# Mutating a nanobody against Cmr5

The target is the CRISPR type III-B/RAMP module-associated protein Cmr5 from Bacillaceae.

Target sequence: MKSLDAHYANIALQSIQELEKSDEAFKTSFGSLCHQFPSMVRLNGLRLTVAFYESKKENTAHARYLAGLKAALGVSISANDIPERGAEYRRMTEQALRASIWFKRYAEAILKCSPTSEPVREGDV

Starting nanobody, numbered sequentially: QVQLQESGGGLVQAGGSLRLSCAASERTFLIFIMGWFRQGPGKEREFAAAIAWFEGNTYYADSVKGRFTISRDNDKNTVYLQMNSLKPDDTAVYYCAASPYYGSDGYDDPSRYNYWGQGTQVTVSS

Every structure and every effect on binding here comes from computation, not experiment.

## Mutant 1: F29->H, E55->A

In the binder's CDR1, F29 lies against target I11, Q14, S15, A67, G68 and A71, its backbone hydrogen-bonded to R64. In CDR2, E55 hydrogen-bonds to target T60. Carrying F29->H and E55->A, the nanobody is predicted to bind more weakly than the starting design, which remains the incumbent. No reliable pose emerges, so contacts cannot explain the loss.

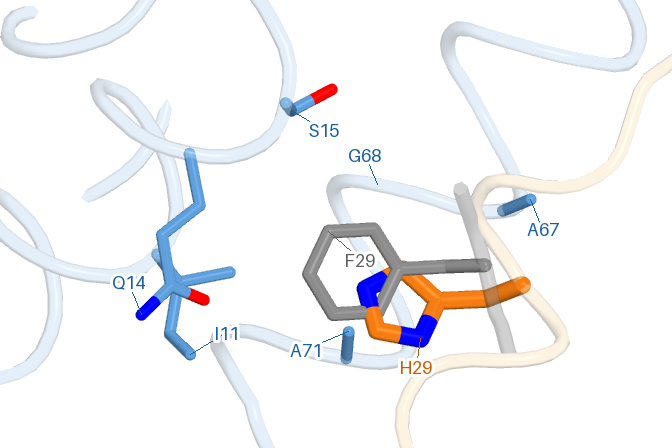
F29->H beside target I11, Q14, S15 and A67, with the old side chain gray, the new one orange and target residues blue. Throughout, dashed lines are the polar contacts of just the one model drawn; the discussion ignores those that don't recur across predictions.

## Mutant 2: S104->K, N114->D

Consider two CDR3 mutations, where S104 only grazes target D23 and N114 grazes target E18. Predicted affinity rises, and this mutant becomes the incumbent. K104 still hardly reaches D23, while D114 puts a negative charge near the negative E18. These contacts do not account for the gain.

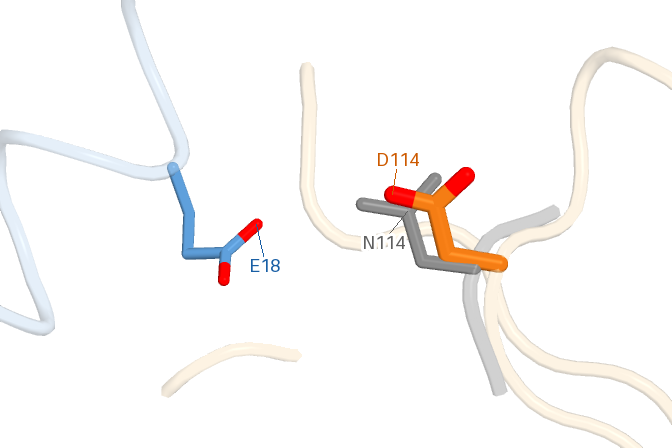
N114->D beside target E18.

## Mutant 3: R27->L, F32->V

In CDR1, R27 leans on and hydrogen-bonds to target Q14, while F32 contacts target L19, F26, T60 and R64. The computed binding call is a large loss, and the incumbent stays. The mutant cannot be placed confidently. Leucine cannot make arginine's hydrogen bond, which may contribute, but the mutations' effects are not separated.

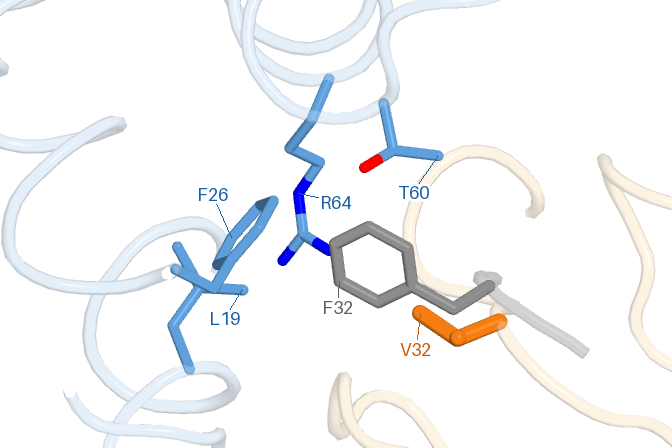
F32->V among target L19, F26, T60 and R64.

## Mutant 4: F54->M, Y102->F

F54 in CDR2 rests on target T60, A63, R64 and A67. Y102 in CDR3 touches target F26 and T60 and makes backbone hydrogen bonds to S22 and D23. Modelled with the target, this mutant seems a much weaker binder and is dropped. F102 keeps those contacts and adds target V125, but M54 reaches only A63 and R64, and binder F29 loses its bond to R64. Poorer packing at 54 is one possible cause.

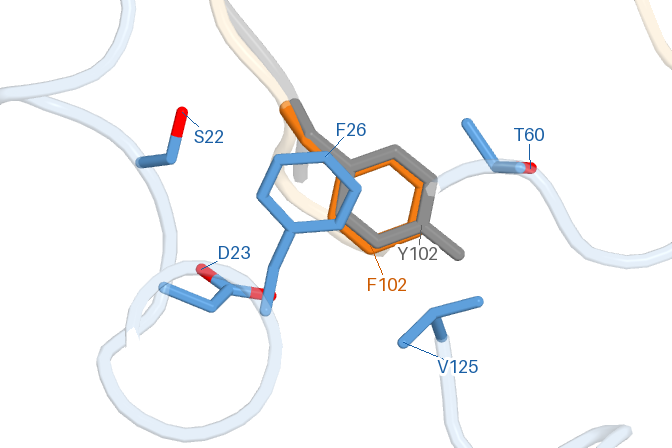
Y102->F with target S22, D23, F26, T60 and V125.

## Mutant 5: F32->S

The ring of binder F32 sits among target L19, F26, T60 and R64. With serine there, the nanobody is expected to bind more strongly, and it becomes the incumbent. S32 hydrogen-bonds to target R64, as does the backbone of binder L30, and binder E55 gains a bond to the target's T60 backbone. A small polar residue probably leaves R64 room to settle among hydrogen-bond partners.

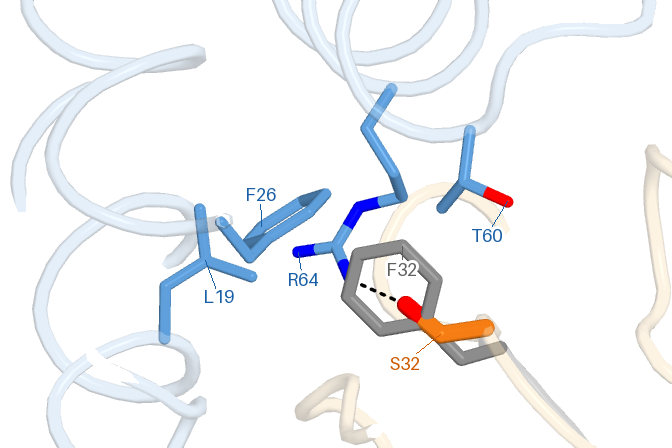
F32->S among target L19, F26, T60 and R64.

## Mutant 6: F54->L

Take leucine in place of binder F54, which now covers target T60, A63 and R64. Predicted affinity falls sharply, so the incumbent holds. L54 misses T60, binder F29 leaves target A67, and the newly gained bonds from binder L30 and E55 disappear. A flat ring may seat against this helix better than a branched side chain does.

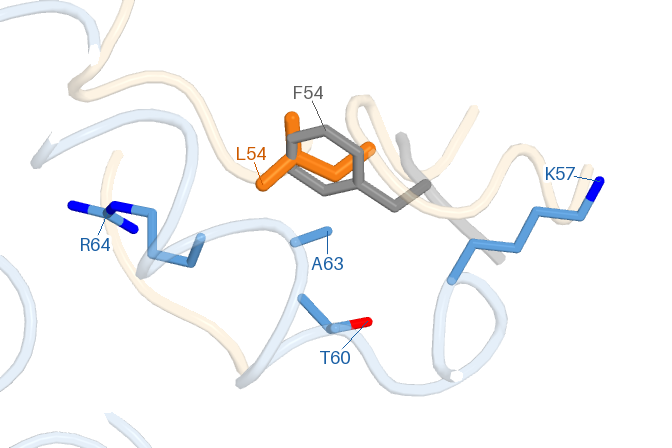
F54->L near target K57, T60, A63 and R64.

## Mutant 7: S32->D

Binder S32 hydrogen-bonds to target R64. The predicted binding call for aspartate is a large loss, and serine stays. Although a salt bridge to R64 looks plausible on paper, no dependable pose results. Burying a carboxylate near target L19 and F26 may cost more than pairing with arginine returns.

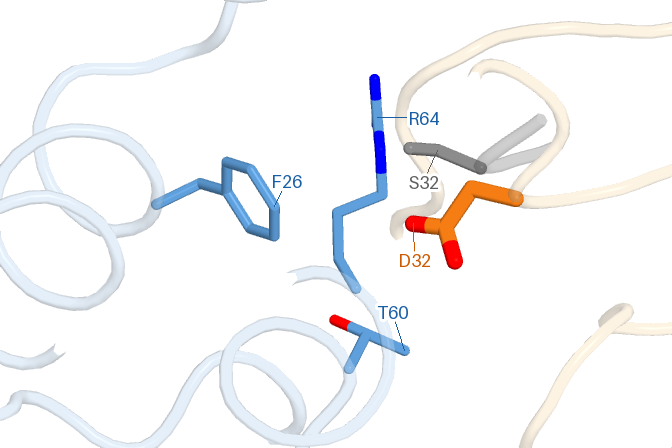
S32->D near target F26, T60 and R64.

## Mutant 8: F29->N, G103->A

Binder F29 nestles against target I11, Q14, S15, A67 and A71, while G103 in CDR3 brushes target D23. In the model, this variant appears to bind far more weakly and is discarded. Its placement is uncertain. Small, polar asparagine probably covers that largely nonpolar patch poorly, though losing glycine's flexibility could also matter.

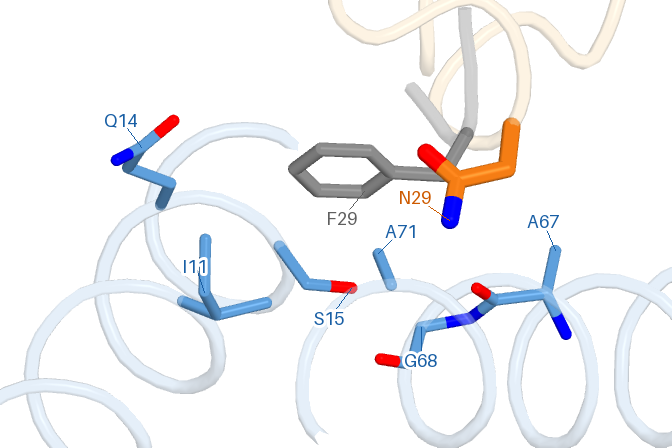
F29->N laid onto the incumbent's pose, near target I11, Q14, S15, A67 and A71.

## Mutant 9: Y101->L, Y102->F

In CDR3, Y101 lies along target K21 and S22, and Y102 engages target S22, D23, F26 and T60. With both tyrosines replaced, the nanobody is predicted to bind far more weakly, so neither mutation is kept. There is no trustworthy pose to show which is responsible.

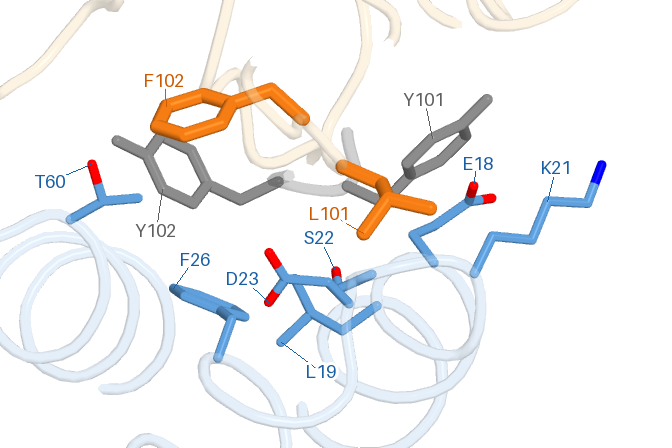
Y101->L and Y102->F laid onto the incumbent's pose, near target K21, S22, D23, F26 and T60.

## Mutant 10: F29->H, Y102->H

Consider histidine for both binder F29, on the target patch around I11 and A71, and binder Y102, against target F26 and T60. Computed affinity drops steeply, and the incumbent stands. H29 gains a hydrogen bond to target S15 and H102 one to target D23, but H29 leaves target Q14 and binder E55 loses its bond to the T60 backbone. The new bonds may not repay the cost of stripping water from polar rings.

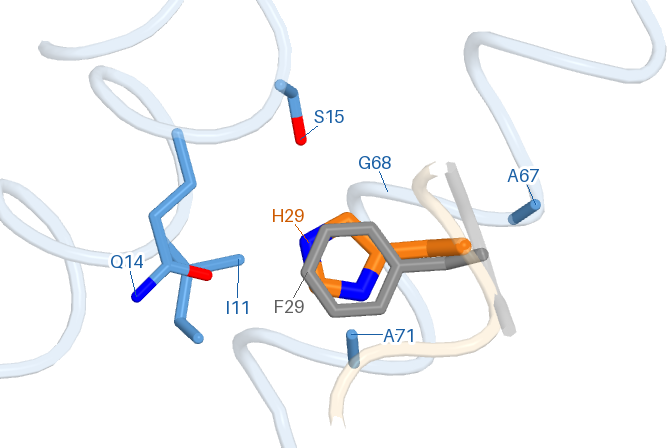
F29->H beside target I11, S15, A67, G68 and A71.

## Mutant 11: F54->Y, Y101->R

Binder F54 contacts target T60, A63 and R64, and binder Y101 contacts target K21 and S22. The computed binding call is a gain, and both mutations join the incumbent. Y54 keeps a ring on the same residues, while R101 touches only K21. No new contact explains the improvement.

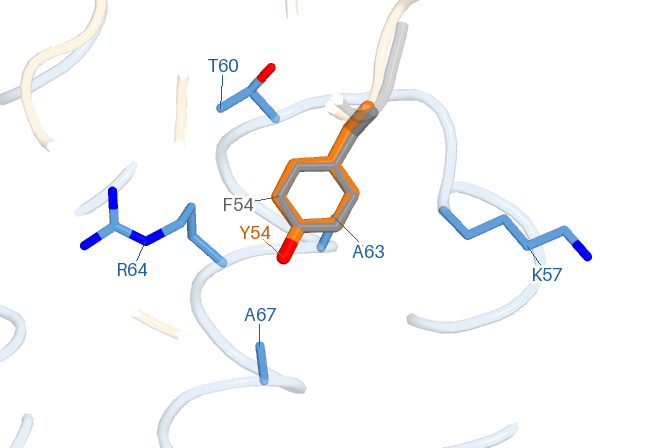
F54->Y near target K57, T60, A63, R64 and A67.

## Mutant 12: L30->R, Y102->F

L30 in CDR1 touches target E18 and bonds through its backbone to R64, while binder Y102 rests on target F26 and T60. Modelled in complex, this mutant looks much weaker and is set aside. R30 forms a salt bridge with E18, and F102 adds target L19 and R64. However, binder positions 30 and 32 lose their bonds to R64, and binder R27 and F29 lose packing against target Q14 and I11, respectively. CDR1 may be pulled out of position.

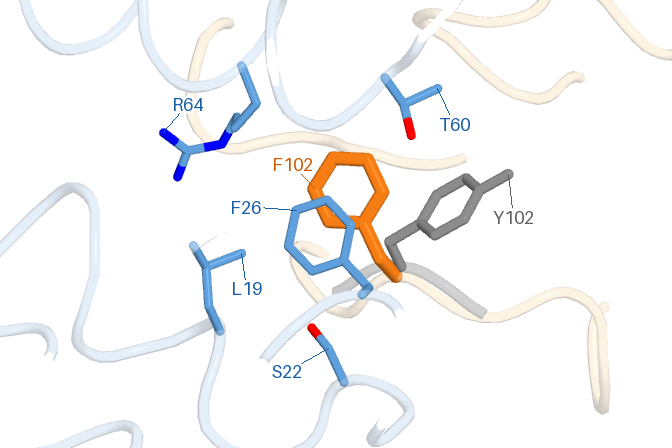
Y102->F with target L19, S22, F26, T60 and R64.

## Mutant 13: Y102->T

Binder Y102 holds target S22 and D23 by its backbone and lies against F26 and T60. Carrying threonine instead, the nanobody is expected to bind more weakly, and tyrosine stays. T102 hydrogen-bonds to S22 and touches F26 but loses D23 and T60. It is probably too short to span the site.

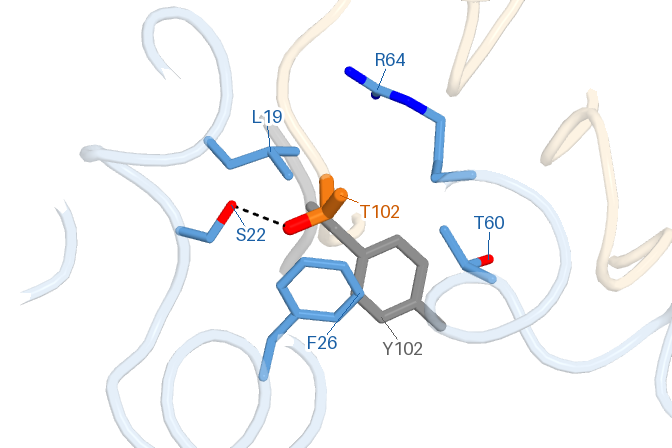
Y102->T with target L19, S22, F26, T60 and R64.

## Mutant 14: Y102->R

Now take arginine for binder Y102, against the same target residues. Predicted affinity is lowered, leaving the incumbent unchanged. R102 preserves the backbone bonds and the contacts with target F26 and T60, while binder R101 comes close to the like-charged target K21. A flexible, charged side chain may suit F26 less well than tyrosine does.

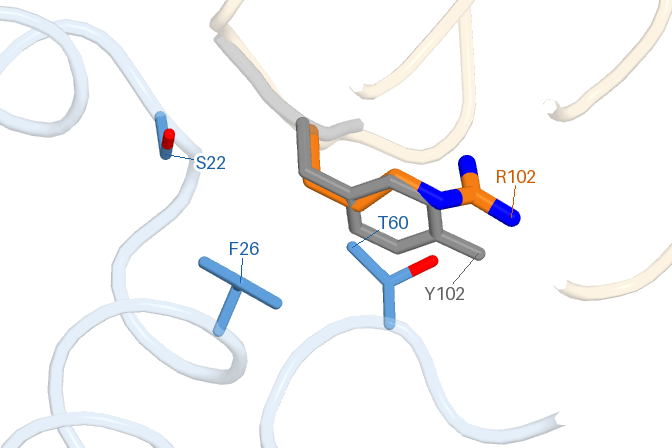
Y102->R with target S22, F26 and T60.

## Mutant 15: P100->A, G103->S

In CDR3, P100 touches target E18 and bonds through its backbone to R64, while G103 skims target D23. The modelled binding call is a gain, making this the incumbent. A100 keeps proline's contacts, and S103 lightly meets target K21, S22 and D23. Binder F29 regains target Q14, and binder R101 reaches S22 despite nearing K21's charge. The loop may fit more comfortably, through either mutation.

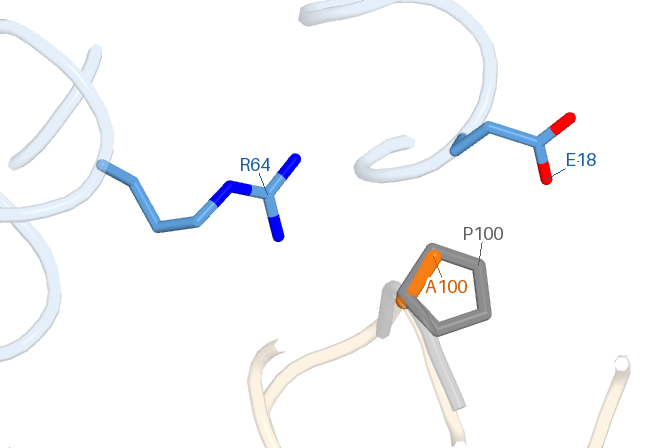
P100->A beside target E18 and R64.

## Mutant 16: S32->A, E55->Y

Binder S32 hydrogen-bonds to target R64, and binder E55 to both the side chain and backbone of target T60. As modelled, this variant seems a weaker binder and is not kept. A32 makes no stable contact, Y55 only grazes target E58 and T60, and binder L30 and A100 lose their backbone bonds to R64. Dismantling this polar network probably outweighs extra packing by binder Y102.

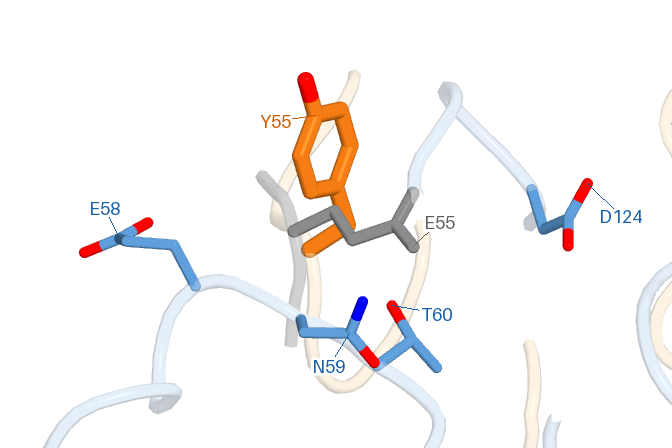
E55->Y near target E58, N59, T60 and D124.

## Mutant 17: S103->A

Binder S103 has only marginal contact with target K21, S22 and D23. With alanine there, the nanobody is predicted to bind about as well as the incumbent, which is retained. A103 just brushes D23, so the serine hydroxyl apparently contributes little.

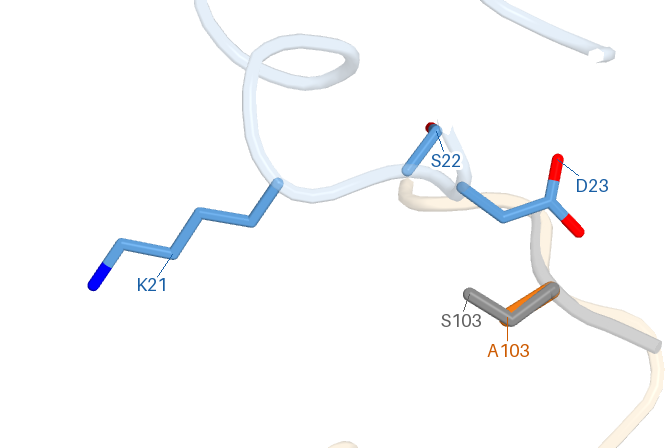
S103->A beside target K21, S22 and D23.

## What Cmr5 wants from a binder

The best design is mutant 15, carrying F32->S, F54->Y, P100->A, Y101->R, G103->S, S104->K and N114->D. It is predicted to bind far better than the starting nanobody, with a confidently modelled interface.

Final sequence: QVQLQESGGGLVQAGGSLRLSCAASERTFLISIMGWFRQGPGKEREFAAAIAWYEGNTYYADSVKGRFTISRDNDKNTVYLQMNSLKPDDTAVYYCAASARYSKDGYDDPSRYDYWGQGTQVTVSS

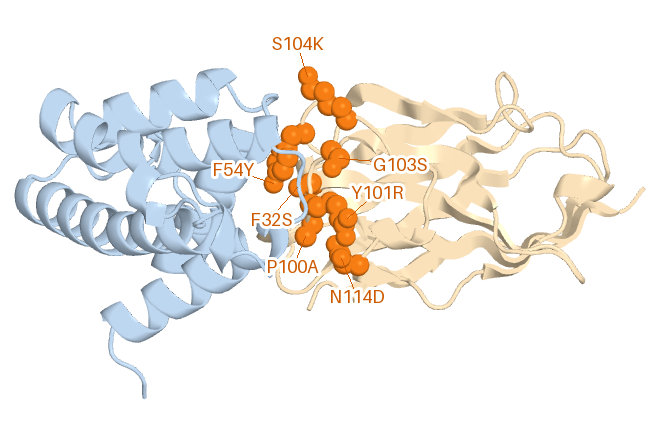
The final complex, with the target pale blue, the binder pale orange and side chains that differ from the start as orange spheres.

The predictions favor aromatic anchors on the binder: phenylalanine at 29 between the target helices bearing I11 and A67, phenylalanine or tyrosine at 54 over target T60, A63 and R64, and tyrosine at 102 against target F26, with its backbone bonded to S22 and D23. The evidence for F29 comes only from double mutants.

They also favor a hydrogen-bond network around target R64, supplied by a small, neutral serine at binder position 32 and the backbones of 29, 30 and 100. Binder E55 and R27 flank it, bonding to target T60 and Q14, respectively. Binder positions 100, 101, 103, 104 and 114 accept some change.

The predictions disfavor aliphatic residues at 54, aspartate at 32, polar replacements for F29, and threonine or arginine at 102. A new salt bridge or hydrogen bond appears to be a poor trade when it comes with a disrupted network around target R64 and T60.